Biochemist: The target is a TPM domain-containing protein from Pseudomonadota: MRIFLLTLFLLTPAFYAQANTELPDKSQKPIERVVLQSQTTDEVPSIDQAHSLIADYRADPVSDAGARALSKLITFAEKSDSVKVVLKMKDMPWREDDRVTVGINKFVLAAYIIGSIDSELKESSYEKARCSGMSEIISSLNKLKDRIDEVQYDIVLEDINKANNDGKCDLSGI

The starting minibinder is: RRRVKVKLSAHAALQELSRRGNGKKARFLKMLLRALRSLRGDDDDDDEEEEEEEEDYSVELELDEDDDDPDFVFVLRRAQ

The two are predicted to dock like this:
């Protein structure tokens, strides 16, 4: 019986930030801490700025400028109403797997998000965003291919091929 | 087939996945949150702040009452 009440309570998000802590003496602090921690966060990029940031990322994904562009694009995806970036476990080559290092996994995730943002700015479609995300992974990895262990590179490509086993994404010519 | 989309905080989603015995998806969600934190360039490794960030994100679970392995869908959107 109590499980139903908890489930319904979670589905009524008027309390979701406030009630799901359930400890009133703690809920009063998150706002103040968030303000202090988020003071380094700039405003949400505009659509035009997002296009420029994507170009900055693509010019050199592993540069300081690329990393700054990526950080701002994550904020854009998280807070802008212009895009809805969706990550499904089955479509992500990112794995808890010792054969692919944490650094490469993060790079793959970043590239997927960038491709998804770029596609969502043009058209609201998960399938097109998925294809664009996979394409961005390949393009970005190819810019690093001399610096990445060949085994890891091959594993990521195979995972992308598995995610595209229906052939719906044209990844040729990357 | 009947599917229900439930929107939860990432913290609540981690608890629900663990309650269902879906440790693989719970670990994946946790690694995803850590990677996003790292990509933003935010915060050092502070476990207390990590738990608070789990309340900032929302996750959609696609639940099927016949399925022990619910579909995991993360919408890259932070709760206000």
């Amino acid at each position: 019986m109590r499980i139903f009440l908890l489930t319904l309570f979670l589905l009524t998000p008027a309390f979701y930030a406030q009630a799901n802590t359930e400890l009133p003496d703690k809920s009063q602090k998150p706002i103040e801490r968030v303000v202090l921690q988020s003071q380094t966060t700039d405003e949400v990029p505009s659509i035009d700025q997002a296009h420029s940031l994507i170009a900055d990322y693509r010019a050199d994904p592993v540069s300081d400028a690329g990393a700054r562009a990526l950080s701002k694009l994550i904020t854009f995806a998280e807070k802008s109403d212009s895009v809805k970036v969706v990550l499904k476990m089955k479509d992500m080559p990112w794995r808890e797997d010792d054969r692919v290092t944490v650094g490469i996994n993060k790079f793959v995730l970043a590239a997927y998000i960038i491709g998804s943002i770029d596609s969502e700015l043009k058209e609201s479609s998960y399938e097109k965003a998925r294809c664009s995300g996979m394409s961005e992974i390949i393009s970005s990895l190819n810019k690093l291919k001399d610096r990445i262990d060949e085994v890891q590179y091959d594993i990521v490509l195979e995972d992308i091929n598995k995610a595209n086993n229906d052939g719906k994404c044209d990844l040729s010519g990357i | 087939r009947r599917r229900v989309k439930v929107k939860l905080s990432a913290h609540a989603a981690l608890q629900e996945l663990s309650r269902r015995g879906n440790g693989k998806k719970a670990r994946f969600l946790k690694m995803l949150l850590r990677a996003l934190r790292s990509l933003r360039g935010d915060d050092d490794d502070d476990d207390e702040e990590e738990e608070e960030e789990e309340e900032d994100y929302s996750v959609e679970l696609e639940l099927d009452e016949d399925d022990d392995d619910p579909d995991f869908v993360f919408v890259l959107r932070r709760a206000q």

Structural biologist: All structures and outcomes here are model predictions, not experimental measurements.

Biochemist: The first design substitutes Lys24→Ile and Phe74→Val in the binder. What happens?

Structural biologist: Helix residue Lys24 rests against target Met89, while strand residue Phe74 meets target Leu87 through both side chain and backbone. Computed binding goes down. Ile24 has no steady partner, and Val74 keeps only the backbone hydrogen bond, so lost packing is the likely cost. The starting design remains our reference.

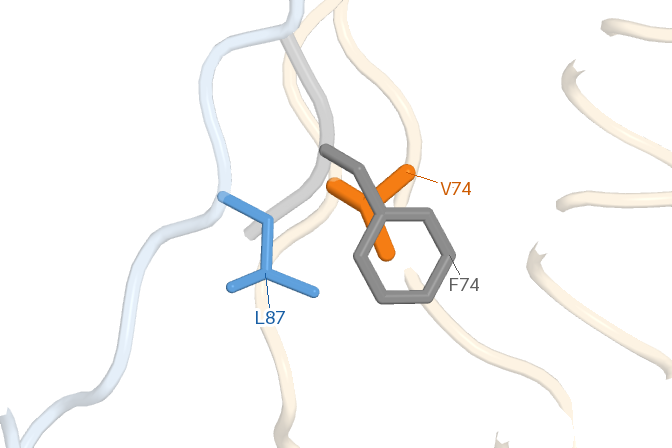
Binder Phe74→Val beside target Leu87, with the old side chain gray, the new one orange and the target blue. In every panel, a dashed line is a polar contact in that particular model; some don't hold up in repeat predictions, and the text doesn't count them.

Biochemist: What about Met31→Phe and Leu39→Phe, both on that helix?

Structural biologist: Met31 touches target Trp94, and Leu39 touches target Leu109 and Ala110. This design outperforms the reference in silico. Both rings keep those partners, with Phe31 adding target Asn105, Lys106 and Leu109, and Phe39 adding target Leu70, Ile74 and Lys106. They probably fill this largely hydrophobic surface better, though neither can be credited alone. Both carry forward.

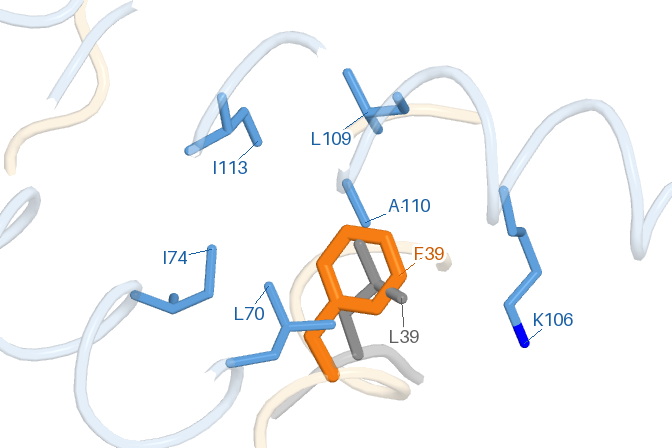
Binder Leu39→Phe among target Leu70, Ile74, Lys106, Leu109, Ala110 and Ile113.

Biochemist: How do Arg40→Leu and Arg77→His fare?

Structural biologist: Arg40 lies against target Ile74 and forms a salt bridge with Glu78; loop residue Arg77 hydrogen-bonds to the target backbone at Ser80 and Val83. The pair underperforms in silico. Leu40 still touches Ile74 but cannot form the salt bridge, and His77 bonds to the Glu78 backbone instead. Arginine's charge and reach may both matter.

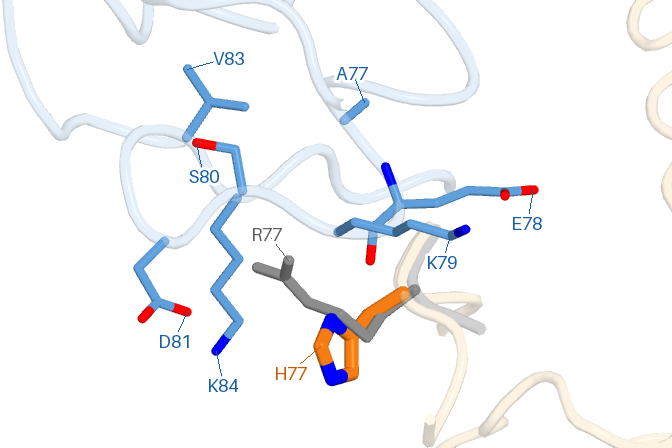
Binder Arg77→His near target Glu78, Ser80, Asp81 and Val83.

Biochemist: And the loop substitutions Tyr57→Trp and Leu76→Phe?

Structural biologist: Tyr57 hydrogen-bonds to target Glu78. Leu76 nestles among target Ala77, Glu78, Val85 and Ile113, pairing its backbone with Val85. Computed binding goes down. Both new rings contact only Glu78, and the hydrogen bonds disappear. Tryptophan lacks tyrosine's hydroxyl, and phenylalanine may fit poorly in leucine's niche.

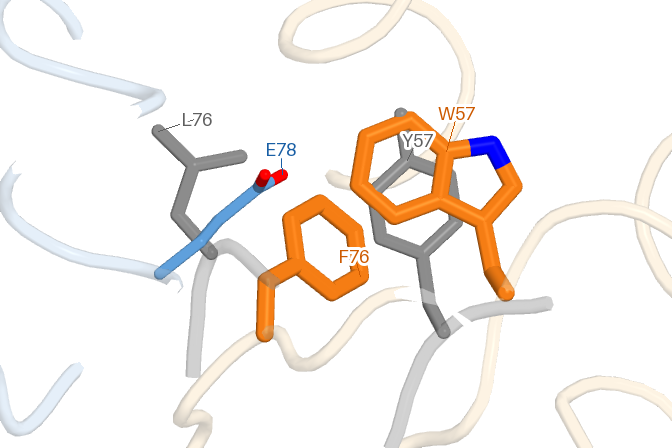
Binder Leu76→Phe and Tyr57→Trp beside target Glu78.

Biochemist: What comes of Phe39→Gln with Arg77→Ile?

Structural biologist: Phe39 spans the target patch from Leu70 and Ile74 to Leu109 and Ala110, while Arg77 bonds to the target backbone. Here computed binding goes down sharply. Gln39 touches Leu70 and bonds to the backbone of target Lys106, but gives up the other packing. Ile77 only grazes target Ala77 and Glu78. Each substitution seems to bring unsuitable chemistry: polar into a greasy patch, and greasy where hydrogen bonds form.

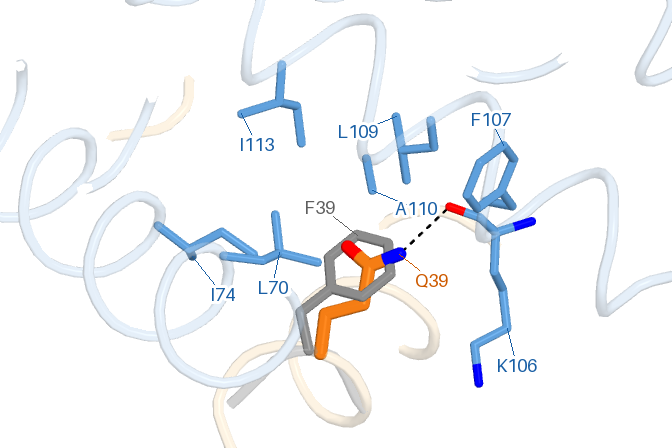
Binder Phe39→Gln among target Leu70, Ile74, Lys106, Leu109 and Ala110.

Biochemist: How about Phe28→Met and Phe74→Tyr?

Structural biologist: Phe28 sits on target Met89 and Trp94, and Phe74 on target Leu87. The design underperforms by a wide margin in silico. Both replacements keep those contacts, so their own partners don't explain it. Elsewhere, binder Lys24 loses Met89 and Trp94, and binder Phe31 loses target Leu109, which may mean the helix sits less well.

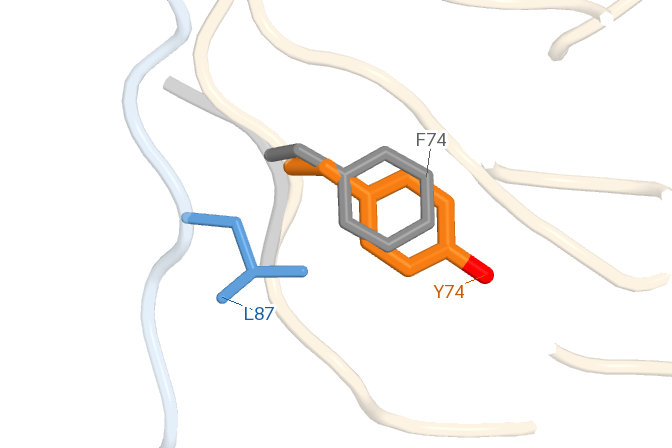
Binder Phe74→Tyr beside target Leu87.

Biochemist: Suppose the design has Phe28→Leu and Arg78→Phe?

Structural biologist: Phe28 has those same partners, and Arg78 lies against target Glu78, their backbones hydrogen-bonded. Computed binding goes down. The pose shifts: Leu28 keeps Met89 but exchanges target Trp94 for Glu96, while Phe78 touches target Glu78 and Lys79 without the backbone bond. Either loss could contribute.

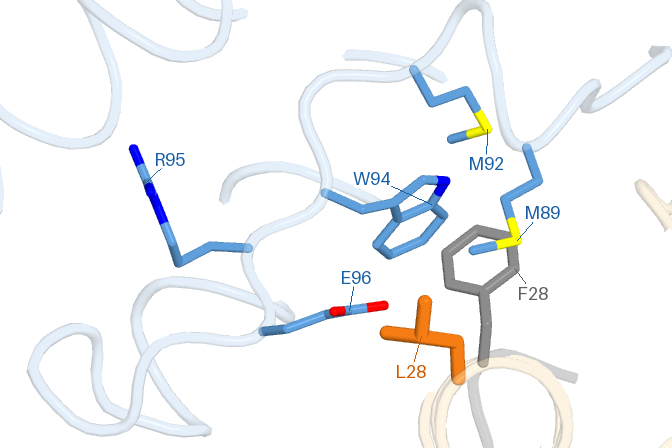
Binder Phe28→Leu near target Met89, Met92, Trp94 and Glu96.

Biochemist: What do Phe31→Tyr and Val73→Ala do?

Structural biologist: Phe31 contacts target Trp94, Asn105, Lys106 and Leu109, and strand residue Val73 touches target Lys88. Computed binding is essentially unchanged, so the reference stays. Tyr31 hydrogen-bonds to Trp94 and Asn105 while retaining Leu109, and Ala73 still reaches Lys88. The new bonds may be offset by contacts lost at binder Lys24 and Arg27.

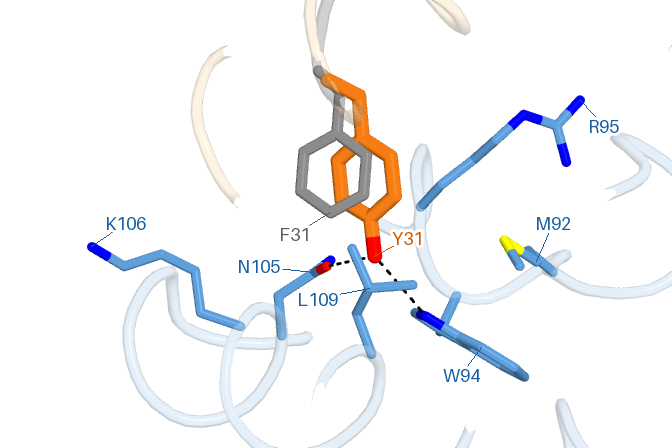
Binder Phe31→Tyr among target Trp94, Arg95, Asn105 and Leu109.

Biochemist: And Phe39→Asp together with Phe74→Gln?

Structural biologist: These rings cover hydrophobic target surface, Phe39 around Ile74 and Leu109, and Phe74 at Leu87. Computed binding goes down steeply. No reliable pose emerges, so there are no new contacts to interpret. Burying a charge and a polar amide in place of the rings would probably be costly.

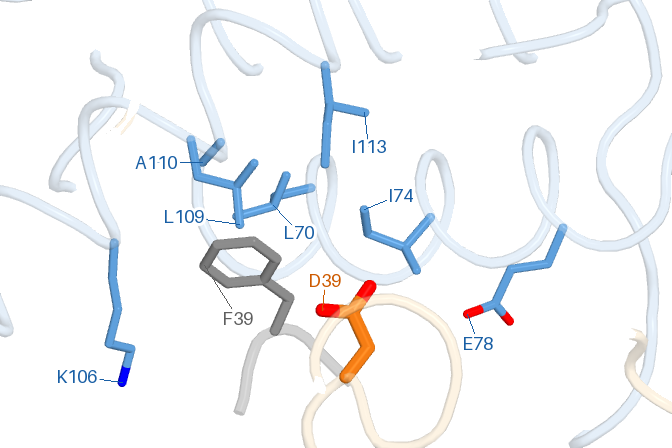
Binder Phe39→Asp, overlaid on the earlier pose, near target Leu70, Ile74, Leu109 and Ala110.

Biochemist: What happens with Lys25→Ala and Val73→Thr?

Structural biologist: Lys25 leans on target Met89, and Val73 on target Lys88. Computed binding goes up, making this the new reference. Both contacts persist, and binder Phe72 gains a backbone hydrogen bond with Met89. Alanine suits helices and threonine suits exposed strands, so together they may help the strand settle against the target.

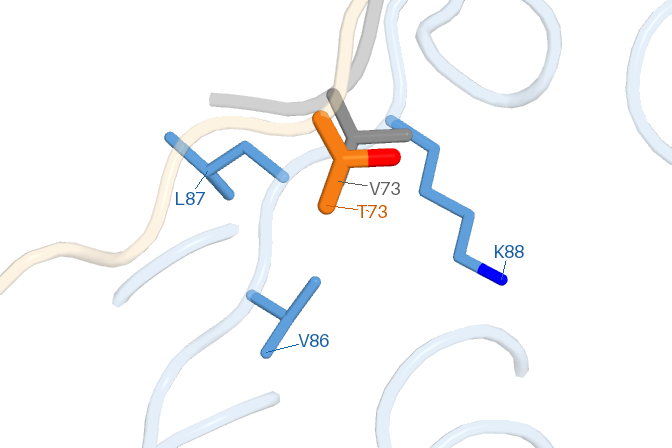
Binder Val73→Thr beside target Val86, Leu87 and Lys88.

Biochemist: How does Leu36→Asp with Leu76→Met compare?

Structural biologist: Helix residue Leu36 touches target Ile74, and Leu76 occupies its niche by target Val85 and Ile113. In silico, the design underperforms badly. Met76 keeps the backbone bond and plenty of hydrophobic contact. Asp36, however, loses Ile74 and brings a negative charge close to target Glu78. That makes it the likelier cause, though it isn't tested alone.

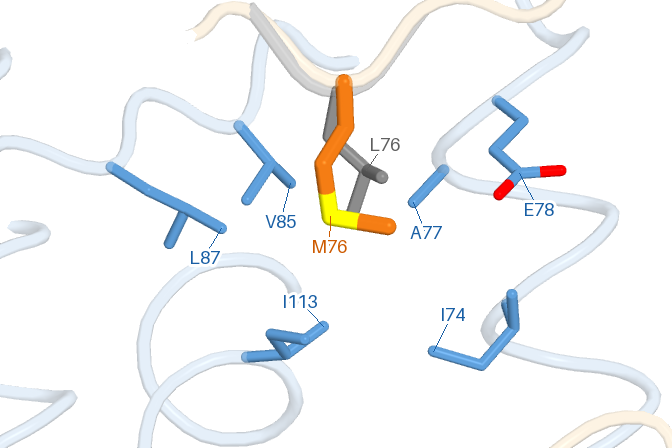
Binder Leu76→Met among target Ile74, Glu78, Val85, Leu87 and Ile113.

Biochemist: What about Asp71→Gly and Leu76→Asn?

Structural biologist: Asp71 touches target Lys90 and bonds to its backbone, while Leu76 pairs with target Val85 just past the binder strand's other end. Computed binding goes down a long way. In a shifted pose, Gly71 merely brushes target Leu87 and Lys88, and Asn76 moves to target Lys79. Binder Phe72 now pairs with Leu87 rather than Met89, suggesting that the strand slips when both ends lose their hold.

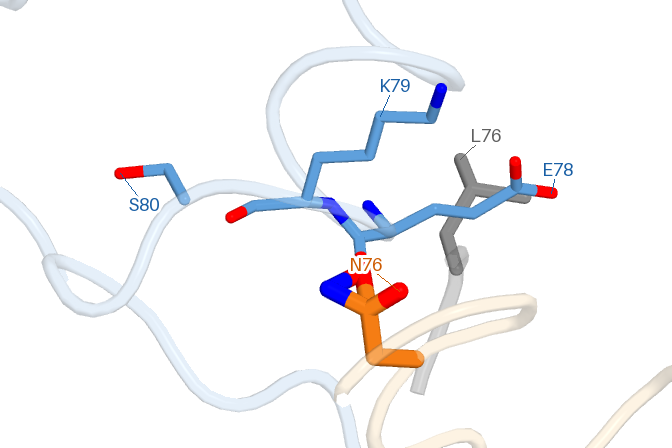
Binder Leu76→Asn near target Glu78, Lys79 and Ser80.

Biochemist: And a design with Leu32→Ile and Val75→His?

Structural biologist: Leu32, on the helix, contacts target Leu87 and Leu109; Val75, on the strand, contacts target Lys84. This one outperforms the reference in silico and replaces it. Ile32 keeps only Leu87, while His75 and binder Thr73 both meet target Val86. Binder Asp69 also gains a salt bridge with target Lys90. A better fit along the strand is plausible, but the substitutions' effects can't be separated.

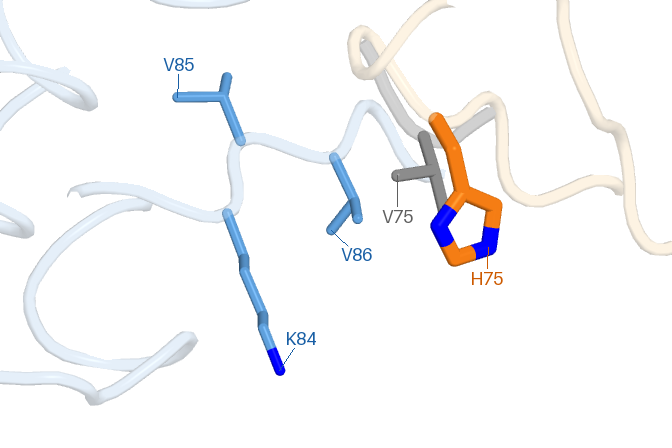
Binder Val75→His beside target Lys84, Val85 and Val86.

Biochemist: What follows from Lys24→Arg and Arg77→Lys?

Structural biologist: Lys24 now touches target Trp94. Arg77 bonds to the backbone of target Lys79 and Ser80 and forms a salt bridge with Asp81. Computed binding holds about level, and the reference is kept. Lys77 preserves those polar interactions, so either long cation seems to serve. Arg24 adds a bond to the Trp94 backbone without evident net benefit.

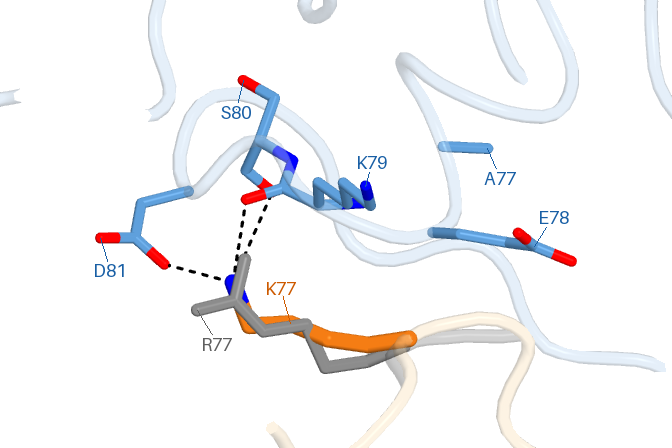
Binder Arg77→Lys near target Lys79, Ser80 and Asp81.

Biochemist: How do Ala25→Phe and Tyr57→Asn turn out?

Structural biologist: Ala25 touches target Met89, and Tyr57 both contacts and hydrogen-bonds to target Glu78. The pair underperforms heavily in silico. Asn57 has no lasting contact, presumably being too short. Phe25 still meets Met89, but binder Lys24 and Phe28 lose target Trp94, so the added bulk may disturb the helix's seating.

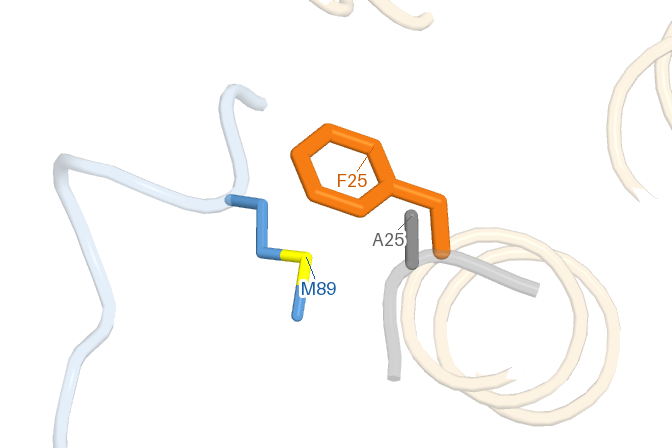
Binder Ala25→Phe beside target Met89.

Biochemist: Which design is best overall?

Structural biologist: The one carrying Lys25→Ala, Met31→Phe, Leu32→Ile, Leu39→Phe, Val73→Thr and Val75→His. It far outperforms the start in silico, with a confidently predicted interface. Its sequence is: RRRVKVKLSAHAALQELSRRGNGKAARFLKFILRALRSFRGDDDDDDEEEEEEEEDYSVELELDEDDDDPDFTFHLRRAQ

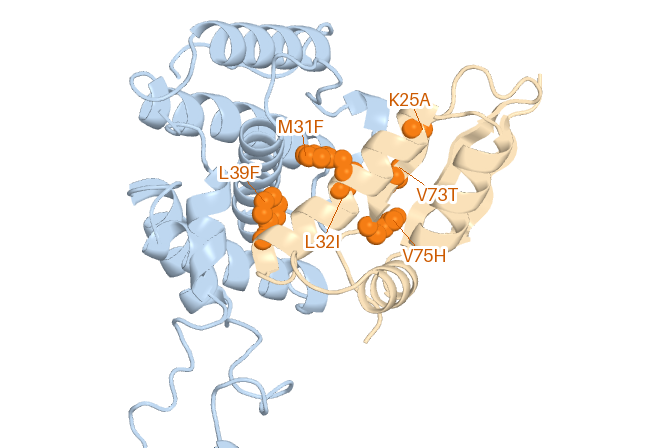
The final complex, with the target pale blue, the binder pale orange and side chains that differ from the start as orange spheres.

Biochemist: So what does this target want from a binder?

Structural biologist: With the caution that substitutions come in pairs, the predictions favor a hydrophobic helix face beside a backbone-paired strand. On the helix, that means aromatic rings at 28, 31 and 39, covering the target from Met89 and Trp94 across to Leu109 and Ile74, with aliphatic residues at 32 and 36 and alanine at 25. Along the strand and adjoining loop, binder Phe72, Phe74 and Leu76 pair with target Met89, Leu87 and Val85, while binder Thr73 and His75 cover target Val86. At the acidic edge, they favor binder Arg40 and Tyr57 against target Glu78, and arginine or lysine at 77 near target Asp81.

They disfavor polar or acidic replacements at binder positions 36, 39 and 76, especially negative charge near target Glu78. Designs that put a bulky ring at 25 or 76, or replace binder Phe28, Tyr57 or Phe74 even with similar residues, also lose computed binding.